# Reading side-chain replacements in a minibinder for a Sporocytophaga lipoprotein

The target is a putative lipoprotein from Sporocytophaga, possibly just one domain of it.

Target sequence: MACSKPEKKELSISDFETKIKSDMDYYSMVETFGKPSKDIGRGIHIYVYELKDSTKMLVGFTDKVLYAKQINRKEEIVKDLLVGN

Starting minibinder: DNKKEIKKRLEIKLAKIREYIEFLREDAKKDPNSIVFRLTFEQLRELLKMIEEEAKENGVYVDLSGQKEDLDKALELAIKYREYLKAKKEKEQQ

Folding the sequences together gives this model.
Amino acid sequence: MACSKPEKKELSISDFETKIKSDMDYYSMVETFGKPSKDIGRGIHIYVYELKDSTKMLVGFTDKVLYAKQINRKEEIVKDLLVGN
Amino acid sequence: DNKKEIKKRLEIKLAKIREYIEFLREDAKKDPNSIVFRLTFEQLRELLKMIEEEAKENGVYVDLSGQKEDLDKALELAIKYREYLKAKKEKEQQ
């Protein structure tokens, strides 16, 4: 059981497009998407999720989600999910 | 009394932001073109804006001028180091 990886934890851009909200706290984010693979911020938290298509979702965070941006391997922003919030 | 508590909370956030700007200055020197530097800069600018708006909404005064100046200087440092790295790379290609 514990060695089986849930397919739901293989995240796609569609998972974030449908579920990410600007008012999510950390526990809500982890419940929805799982633990981020790392935090590349230094105190202000920029959480990283690895996506199925080898892009990354960067989630800017304080006590709630501030932004969610998809970047490609060249670190170019290819999608910005919470623009206008 | 409520204003006093709000002011104190905002001032604590401003003190933390100074620490984050120090880290941003380090990143400006190491990797001024990185997505981490750009997102950190945007995030700090938004946090200062949010603090300023909350202070105004609650009729309290907080002084953000130091943090705003330091953040602008971090960006100026990053731009300067980008130009340095570009010039160095061009000289190495000669």
């Amino acid at each position: 059981m514990a060695c089986s990886k849930p397919e739901k934890k293989e995240l796609s851009i569609s998972d974030f497009e449908t579920k990410i909200k600007s008012d999510m706290d950390y526990y809500s984010m982890v419940e929805t998407f799982g633990k981020p693979s790392k935090d590349i911020g230094r105190g202000i938290h920029i959480y990283v999720y690895e996506l199925k298509d080898s892009t990354k979702m960067l989630v800017g965070f304080t006590d709630k989600v501030l932004y969610a941006k998809q970047i490609n391997r060249k670190e170019e922003i290819v999608k910005d999910l919470l623009v206008g919030n | 009394d409520n204003k006093k508590e709000i002011k104190k909370r905002l001032e604590i956030k401003l003190a933390k932001i100074r620490e984050y700007i120090e880290f941003l200055r380090e990143d400006a020197k190491k990797d001024p073109n990185s997505i981490v530097f750009r997102l950190t800069f945007e995030q700090l600018r938004e946090l200062l804006k949010m603090i300023e708006e909350e202070a105004k909404e609650n009729g309290v005064y907080v002084d953000l001028s130091g943090q705003k100046e330091d953040l602008d200087k971090a960006l100026e440092l990053a731009i300067k180091y980008r130009e340095y790295l570009k010039a160095k790379k061009e000289k190495e290609q000669q």

All structures and binding effects described here come from computation, not measurement.

## L39Y

Is predicted binding lower or higher after L39Y in the binder?

Result: Lower. L39, on the binder's second helix, rests against L58, Y67 and K69 on the target's strands. With tyrosine, the binder cannot be placed reliably, which suggests the ring is too bulky here. The starting design remains the running best.

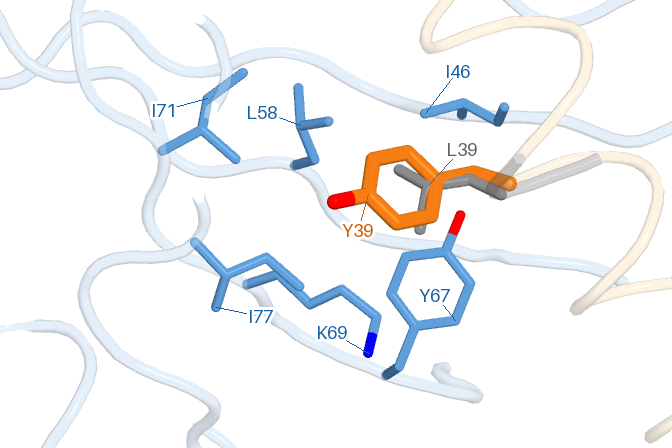
L39Y near target L58, Y67 and K69, with the old side chain gray, the new one orange and target residues blue. The close-ups each come from a single predicted structure, whose polar contacts are dashed; the text goes by what most predictions agree on, which may be fewer bonds.

## Y84E

Would swapping the running best for the Y84E variant improve our hit?

Result: No, it's predicted to be a lateral change. Position 84, on the binder's third helix, makes no lasting target contact as either tyrosine or glutamate. Y84 stays.

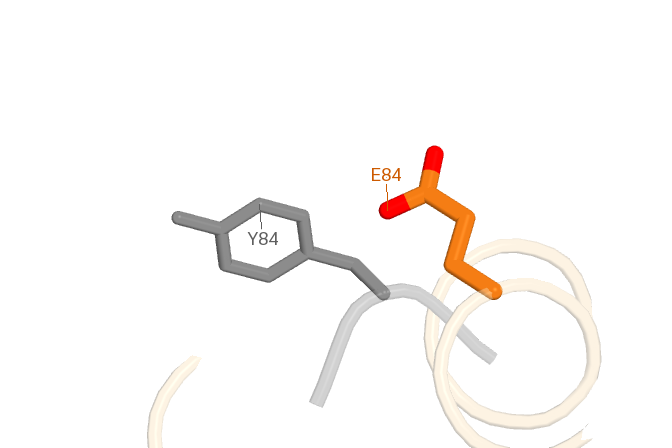
Y84E, with no target residue close enough to draw.

## E26R

Relative to the running best, would E26R be expected to raise or lower binding?

Result: Neither; it would likely leave binding unchanged. E26, on the binder's first helix, forms a salt bridge with R42 in a target loop. Arginine loses it, and binder F23's hydrogen bond to the R42 backbone goes too. Both seem dispensable, perhaps because exposed polar groups pair readily with water instead. E26 stays.

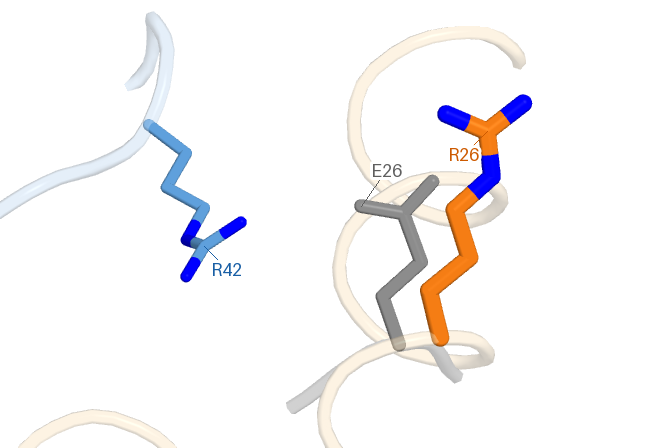
E26R beside target R42.

## I35M

How does I35M change predicted affinity?

Result: Probably leaves it unchanged. I35, early in the binder's second helix, lies against target L58, E75 and I77. Methionine trades I77 for target I71, while binder F23 loses its hydrogen bond. One sizeable hydrophobic side chain apparently substitutes for another. I35 stays.

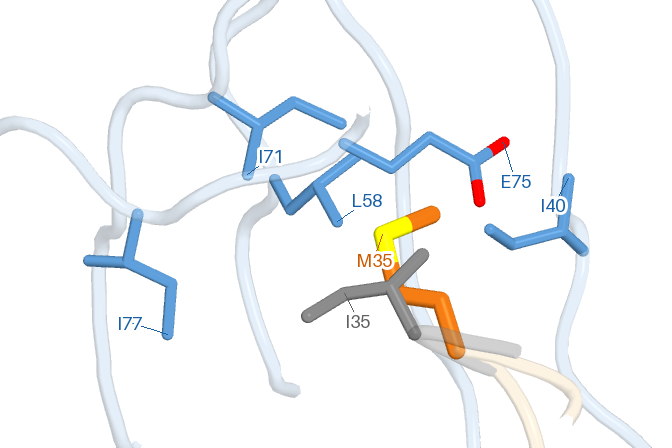
I35M among target L58, I71, E75 and I77.

## Q43R

Is modelled binding lower or higher after Q43R?

Result: Much lower. Q43, on the binder's second helix, nestles among target I44, G60, L66 and Y67, hydrogen bonding to Y67 and the F61 backbone. Arginine leaves the binding arrangement uncertain. A longer, charged side chain probably cannot fit where the neutral amide does. Q43 stays.

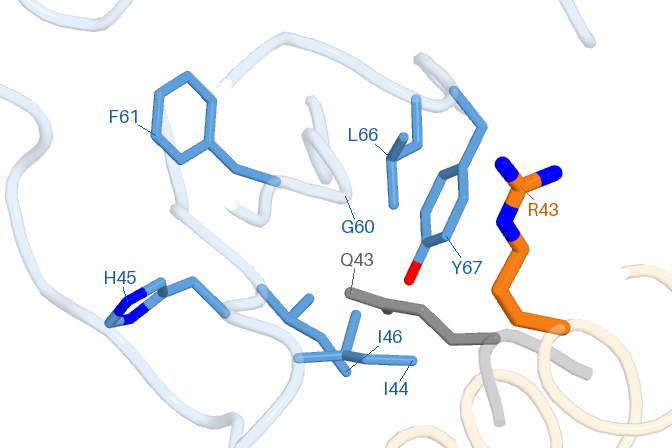
Q43R among target I44, G60, F61, L66 and Y67.

## I35A

Would adopting the I35A variant improve our hit?

Result: No, a predicted setback. Alanine still touches target E75 but cannot reach L58 or I77. Binder D31 now sits near the like-charged E75, and binder F23 and E26 lose their polar bonds to target R42, although binder L47 gains contact with target I44. Since methionine is tolerated, lost hydrophobic bulk is a plausible cause. I35 stays.

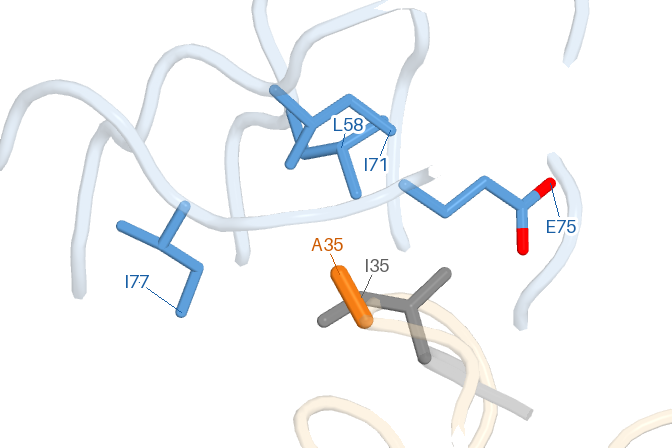
I35A near target L58, I71, E75 and I77.

## L39I

Would L39I be expected to raise or lower binding?

Result: Lower it, most likely. Isoleucine matches leucine in size but branches closer to the backbone, and the model no longer settles on a dependable complex. The site formed by target L58, Y67 and K69 seems to select for shape as well as size. L39 stays.

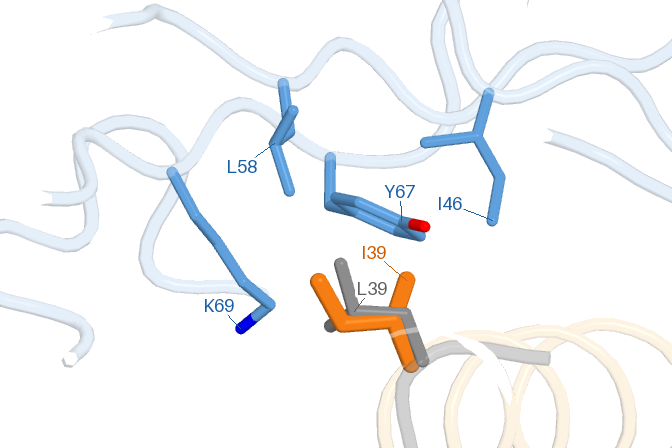
L39I near target I46, L58, Y67 and K69.

## L39V/E42A/M50W

How does L39V/E42A/M50W change predicted affinity?

Result: Probably lowers it sharply. All three replacements lie on the binder's second helix, where E42 grazes target K69 and M50 grazes target L66. The variant has no trustworthy placement. Given the isoleucine result, short, branched valine is a suspect, but its effect is not isolated. None is kept.

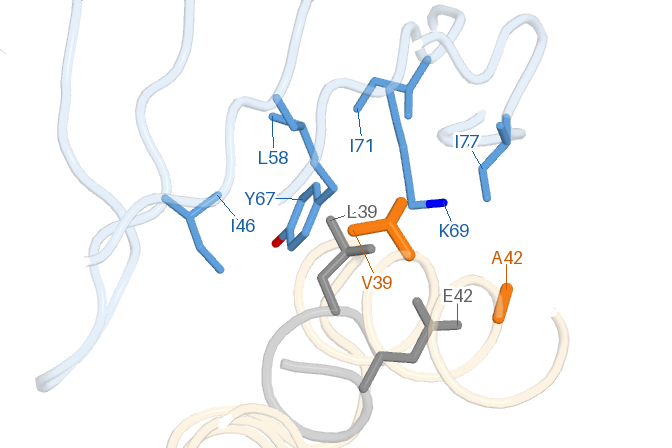
L39V/E42A near target L58, Y67 and K69.

## Y20W/I35K/R38Q

Is predicted binding lower or higher after Y20W/I35K/R38Q?

Result: Lower. On the binder's first helix, tryptophan covers target G43 and I44 as tyrosine does. On the second, K35 only brushes target E75, and Q38 loses arginine's hydrogen bond to the E75 backbone. Binder F23's hydrogen bond and binder L44's contact with target I44 also vanish. Lost hydrophobic contact at 35 would fit the alanine result, though any of the replacements could contribute. None is kept.

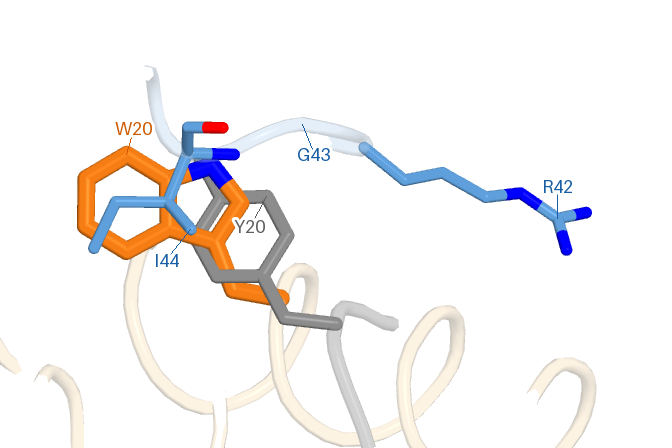
Y20W beside target R42, G43 and I44.

## L39K

Would switching to the L39K variant improve our hit?

Result: No, a large predicted setback. With lysine, the binder's position on the target becomes unclear. It would bring a positive charge against hydrophobic target L58 and close to positive K69, both probably unwelcome. L39 stays.

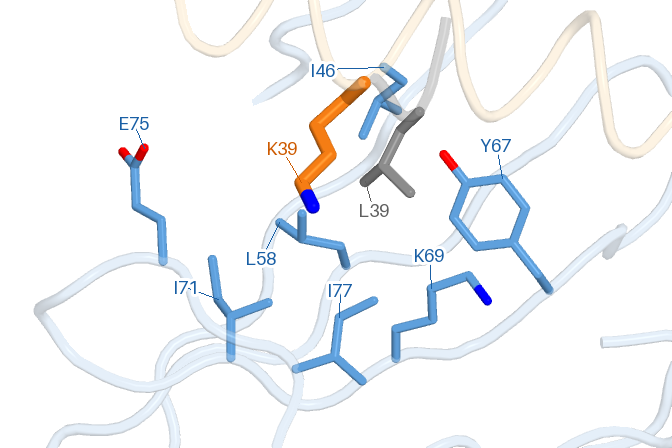
L39K near target L58, Y67 and K69.

## Y20L/F23Y/L39Q

Would Y20L/F23Y/L39Q be expected to raise or lower binding?

Result: Lower it, most likely. L20 keeps target I44 but loses G43, and Y23 touches target R42 without the backbone hydrogen bond. Q39 retains target Y67 and K69 but lets go of L58. Binder E42 gains a salt bridge to target K69, while binder E26 loses its own. Giving up leucine's hydrophobic fit is a plausible but unproven cause. None is kept.

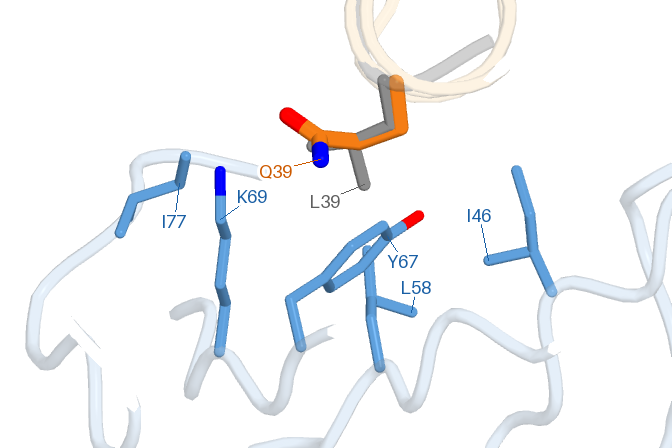
L39Q near target L58, Y67 and K69.

## E26D/S34P/M50K

How does E26D/S34P/M50K change predicted affinity?

Result: Probably lowers it. The shorter D26 misses target R42, K50 leaves target L66, and binder loop position 34 stays out of contact. Binder D27 gains contact with target R42, and binder N33 a hydrogen bond to target E75. However, binder F23's hydrogen bond is lost, as is binder Q43's to the target F61 backbone. That disturbance at Q43 may matter, but it cannot be traced to one replacement. None is kept.

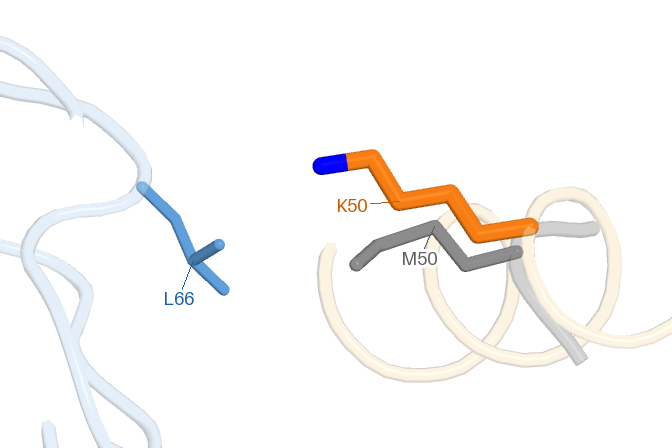
M50K beside target L66.

## E26K

Is modelled binding lower or higher after E26K?

Result: Neither; essentially the same. Like arginine, lysine gives up the salt bridge to target R42. Binder F23's hydrogen bond and binder L44's contact with target I44 disappear too, without evident cost. E26 stays.

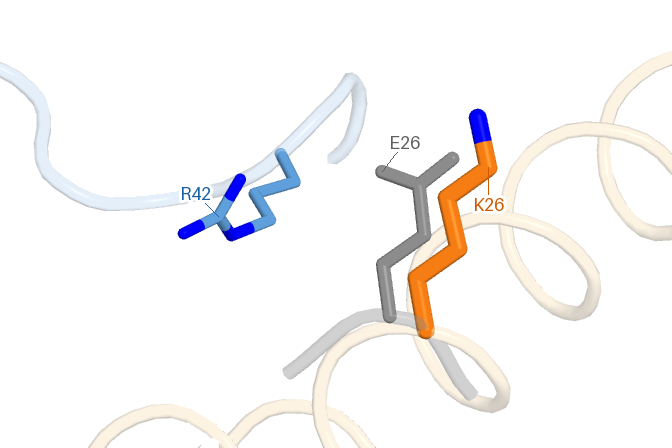
E26K beside target R42.

## E26Q

Would replacing the running best with the E26Q variant improve our hit?

Result: No, a lateral change is expected. Neutral glutamine only skims target R42, while binder D27 settles against that arginine and binder F23 loses its hydrogen bond. With negative, positive and neutral residues faring alike, charge at 26 seems unimportant. E26 stays.

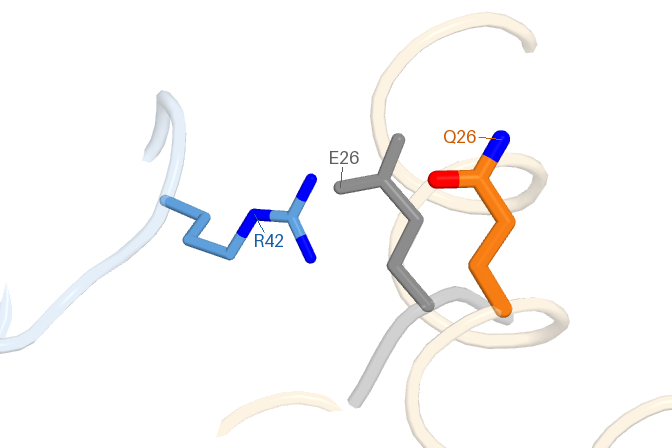
E26Q beside target R42.

## F23M/S34I/M50K

Would F23M/S34I/M50K be expected to raise or lower binding?

Result: Lower it, most likely. M23 lies against target R42 and G43 without the backbone hydrogen bond, I34 makes no lasting contact, and K50 shifts from target L66 to a faint touch on N85. Binder D27 gains contact with target R42 as binder E26 loses its salt bridge. Both variants containing M50K also alter position 34, so the lysine alone cannot be blamed. None is kept.

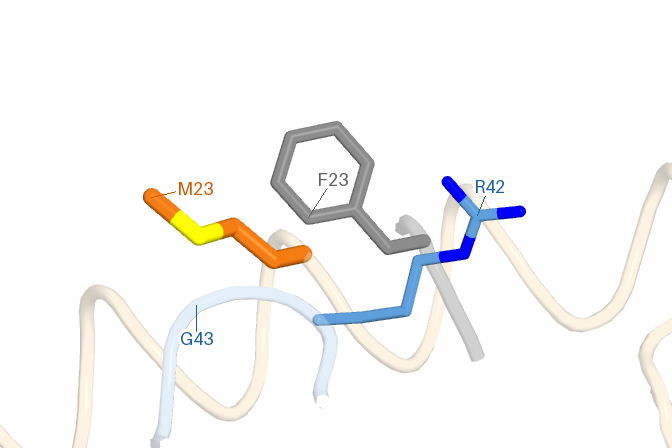
F23M beside target R42 and G43.

## F23I/V36T/D72K

How does F23I/V36T/D72K change predicted affinity?

Result: Probably raises it. I23 leans on target R42 without the backbone hydrogen bond, and binder E26's salt bridge is lost. On the second helix, V36's contact with target I40 gives way to threonine's light touch on I40 and I46. Position 72, on the third helix, stays out of contact. These contacts do not explain the gain, and no single replacement can take credit. This variant becomes the running best.

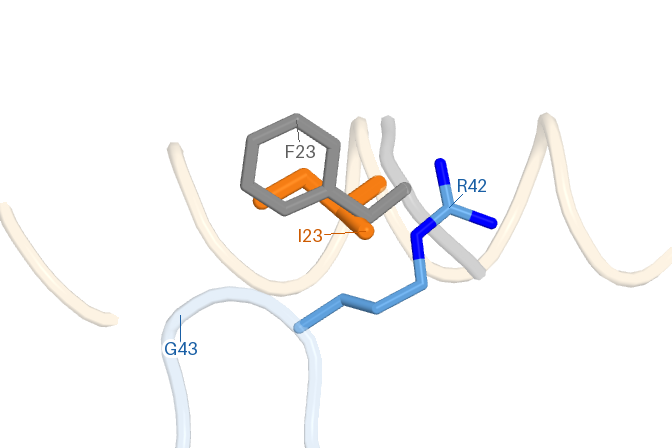
F23I beside target R42 and G43.

## Y20A

Is predicted binding lower or higher after adding Y20A to the running best?

Result: Higher. Alanine keeps contact with target G43 but gives up I44, and binder K30 no longer sits near the like-charged target R42. Removing the ring may let the first helix settle more comfortably against this loop, easing repulsion. Y20A is carried forward.

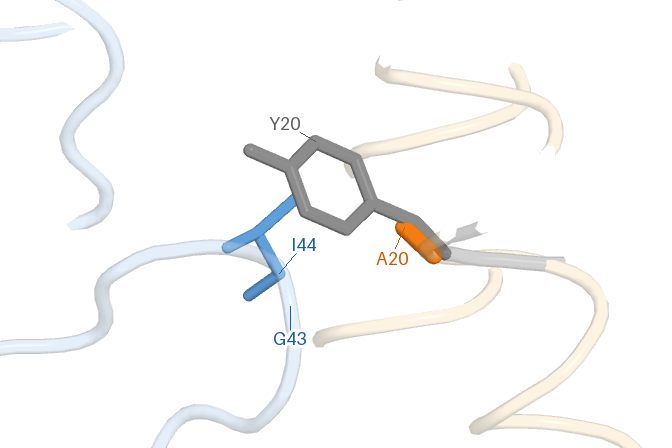
Y20A beside target G43 and I44.

## E46M

Would swapping the running best for the E46M variant improve our hit?

Result: Yes, a predicted improvement. E46, on the binder's second helix, has no lasting target contact, whereas methionine reaches target L66. Binder E42 also gains a salt bridge to target K69. Covering an exposed leucine with a flexible hydrophobic side chain plausibly extends the interface. E46M is carried forward.

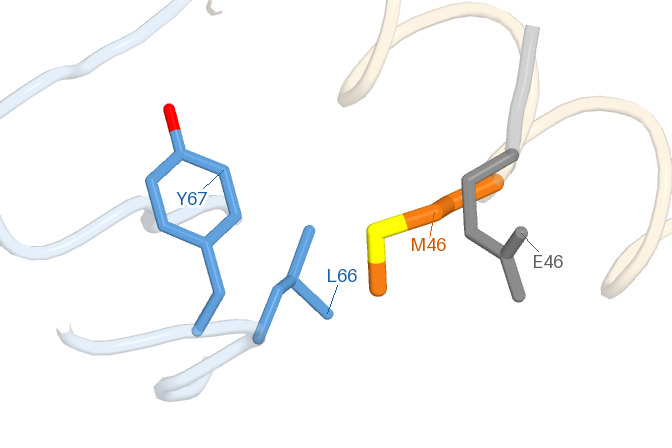
E46M beside target L66 and Y67.

## The resulting design

The best design overall carries Y20A/F23I/V36T/E46M/D72K. It is predicted to bind far better than the start, with a confidently modelled interface.

Final sequence: DNKKEIKKRLEIKLAKIREAIEILREDAKKDPNSITFRLTFEQLRMLLKMIEEEAKENGVYVDLSGQKEDLKKALELAIKYREYLKAKKEKEQQ

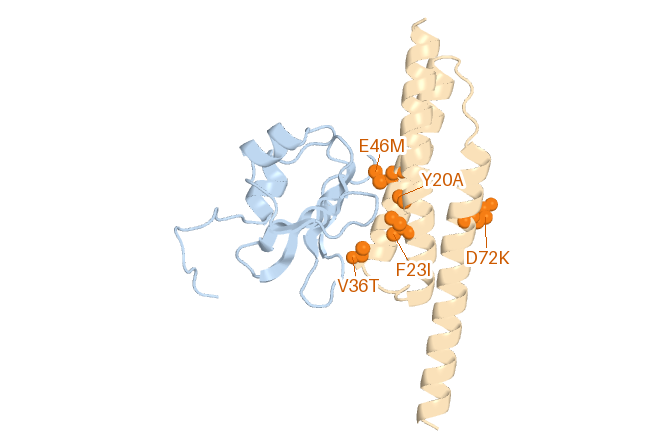
The final complex, with the target pale blue, the binder pale orange and side chains that differ from the start as orange spheres.

## What this target wants

The predictions favor an interface carried by the binder's second helix. Its most demanding positions appear to be L39, fitted against target L58, Y67 and K69, and Q43, whose amide ends up hydrogen bonding to target Y67 and the backbones of H45 and F61. Every variant altering either fares worse, especially those putting a positive charge there. Even isoleucine is a poor stand-in at 39.

Around this core, the predictions favor a sizeable hydrophobic residue at binder position 35, isoleucine or methionine rather than alanine. They also favor methionine at 46, which joins binder L47 and M50 in covering target L66. Binder R38's hydrogen bond to the target E75 backbone and binder E42's salt bridge to target K69 are present in the best design, though neither is tested alone.

On the first helix, the predictions prefer small alanine to tyrosine at 20, facing target G43. Binder I23 and D27 lie against target R42, with D27 supplying a salt bridge, while charge at 26 makes little difference. I23, T36 and K72 are supported only as a group. Above all, the predictions argue against reshaping or charging positions 39 and 43, or stripping hydrophobic bulk from 35.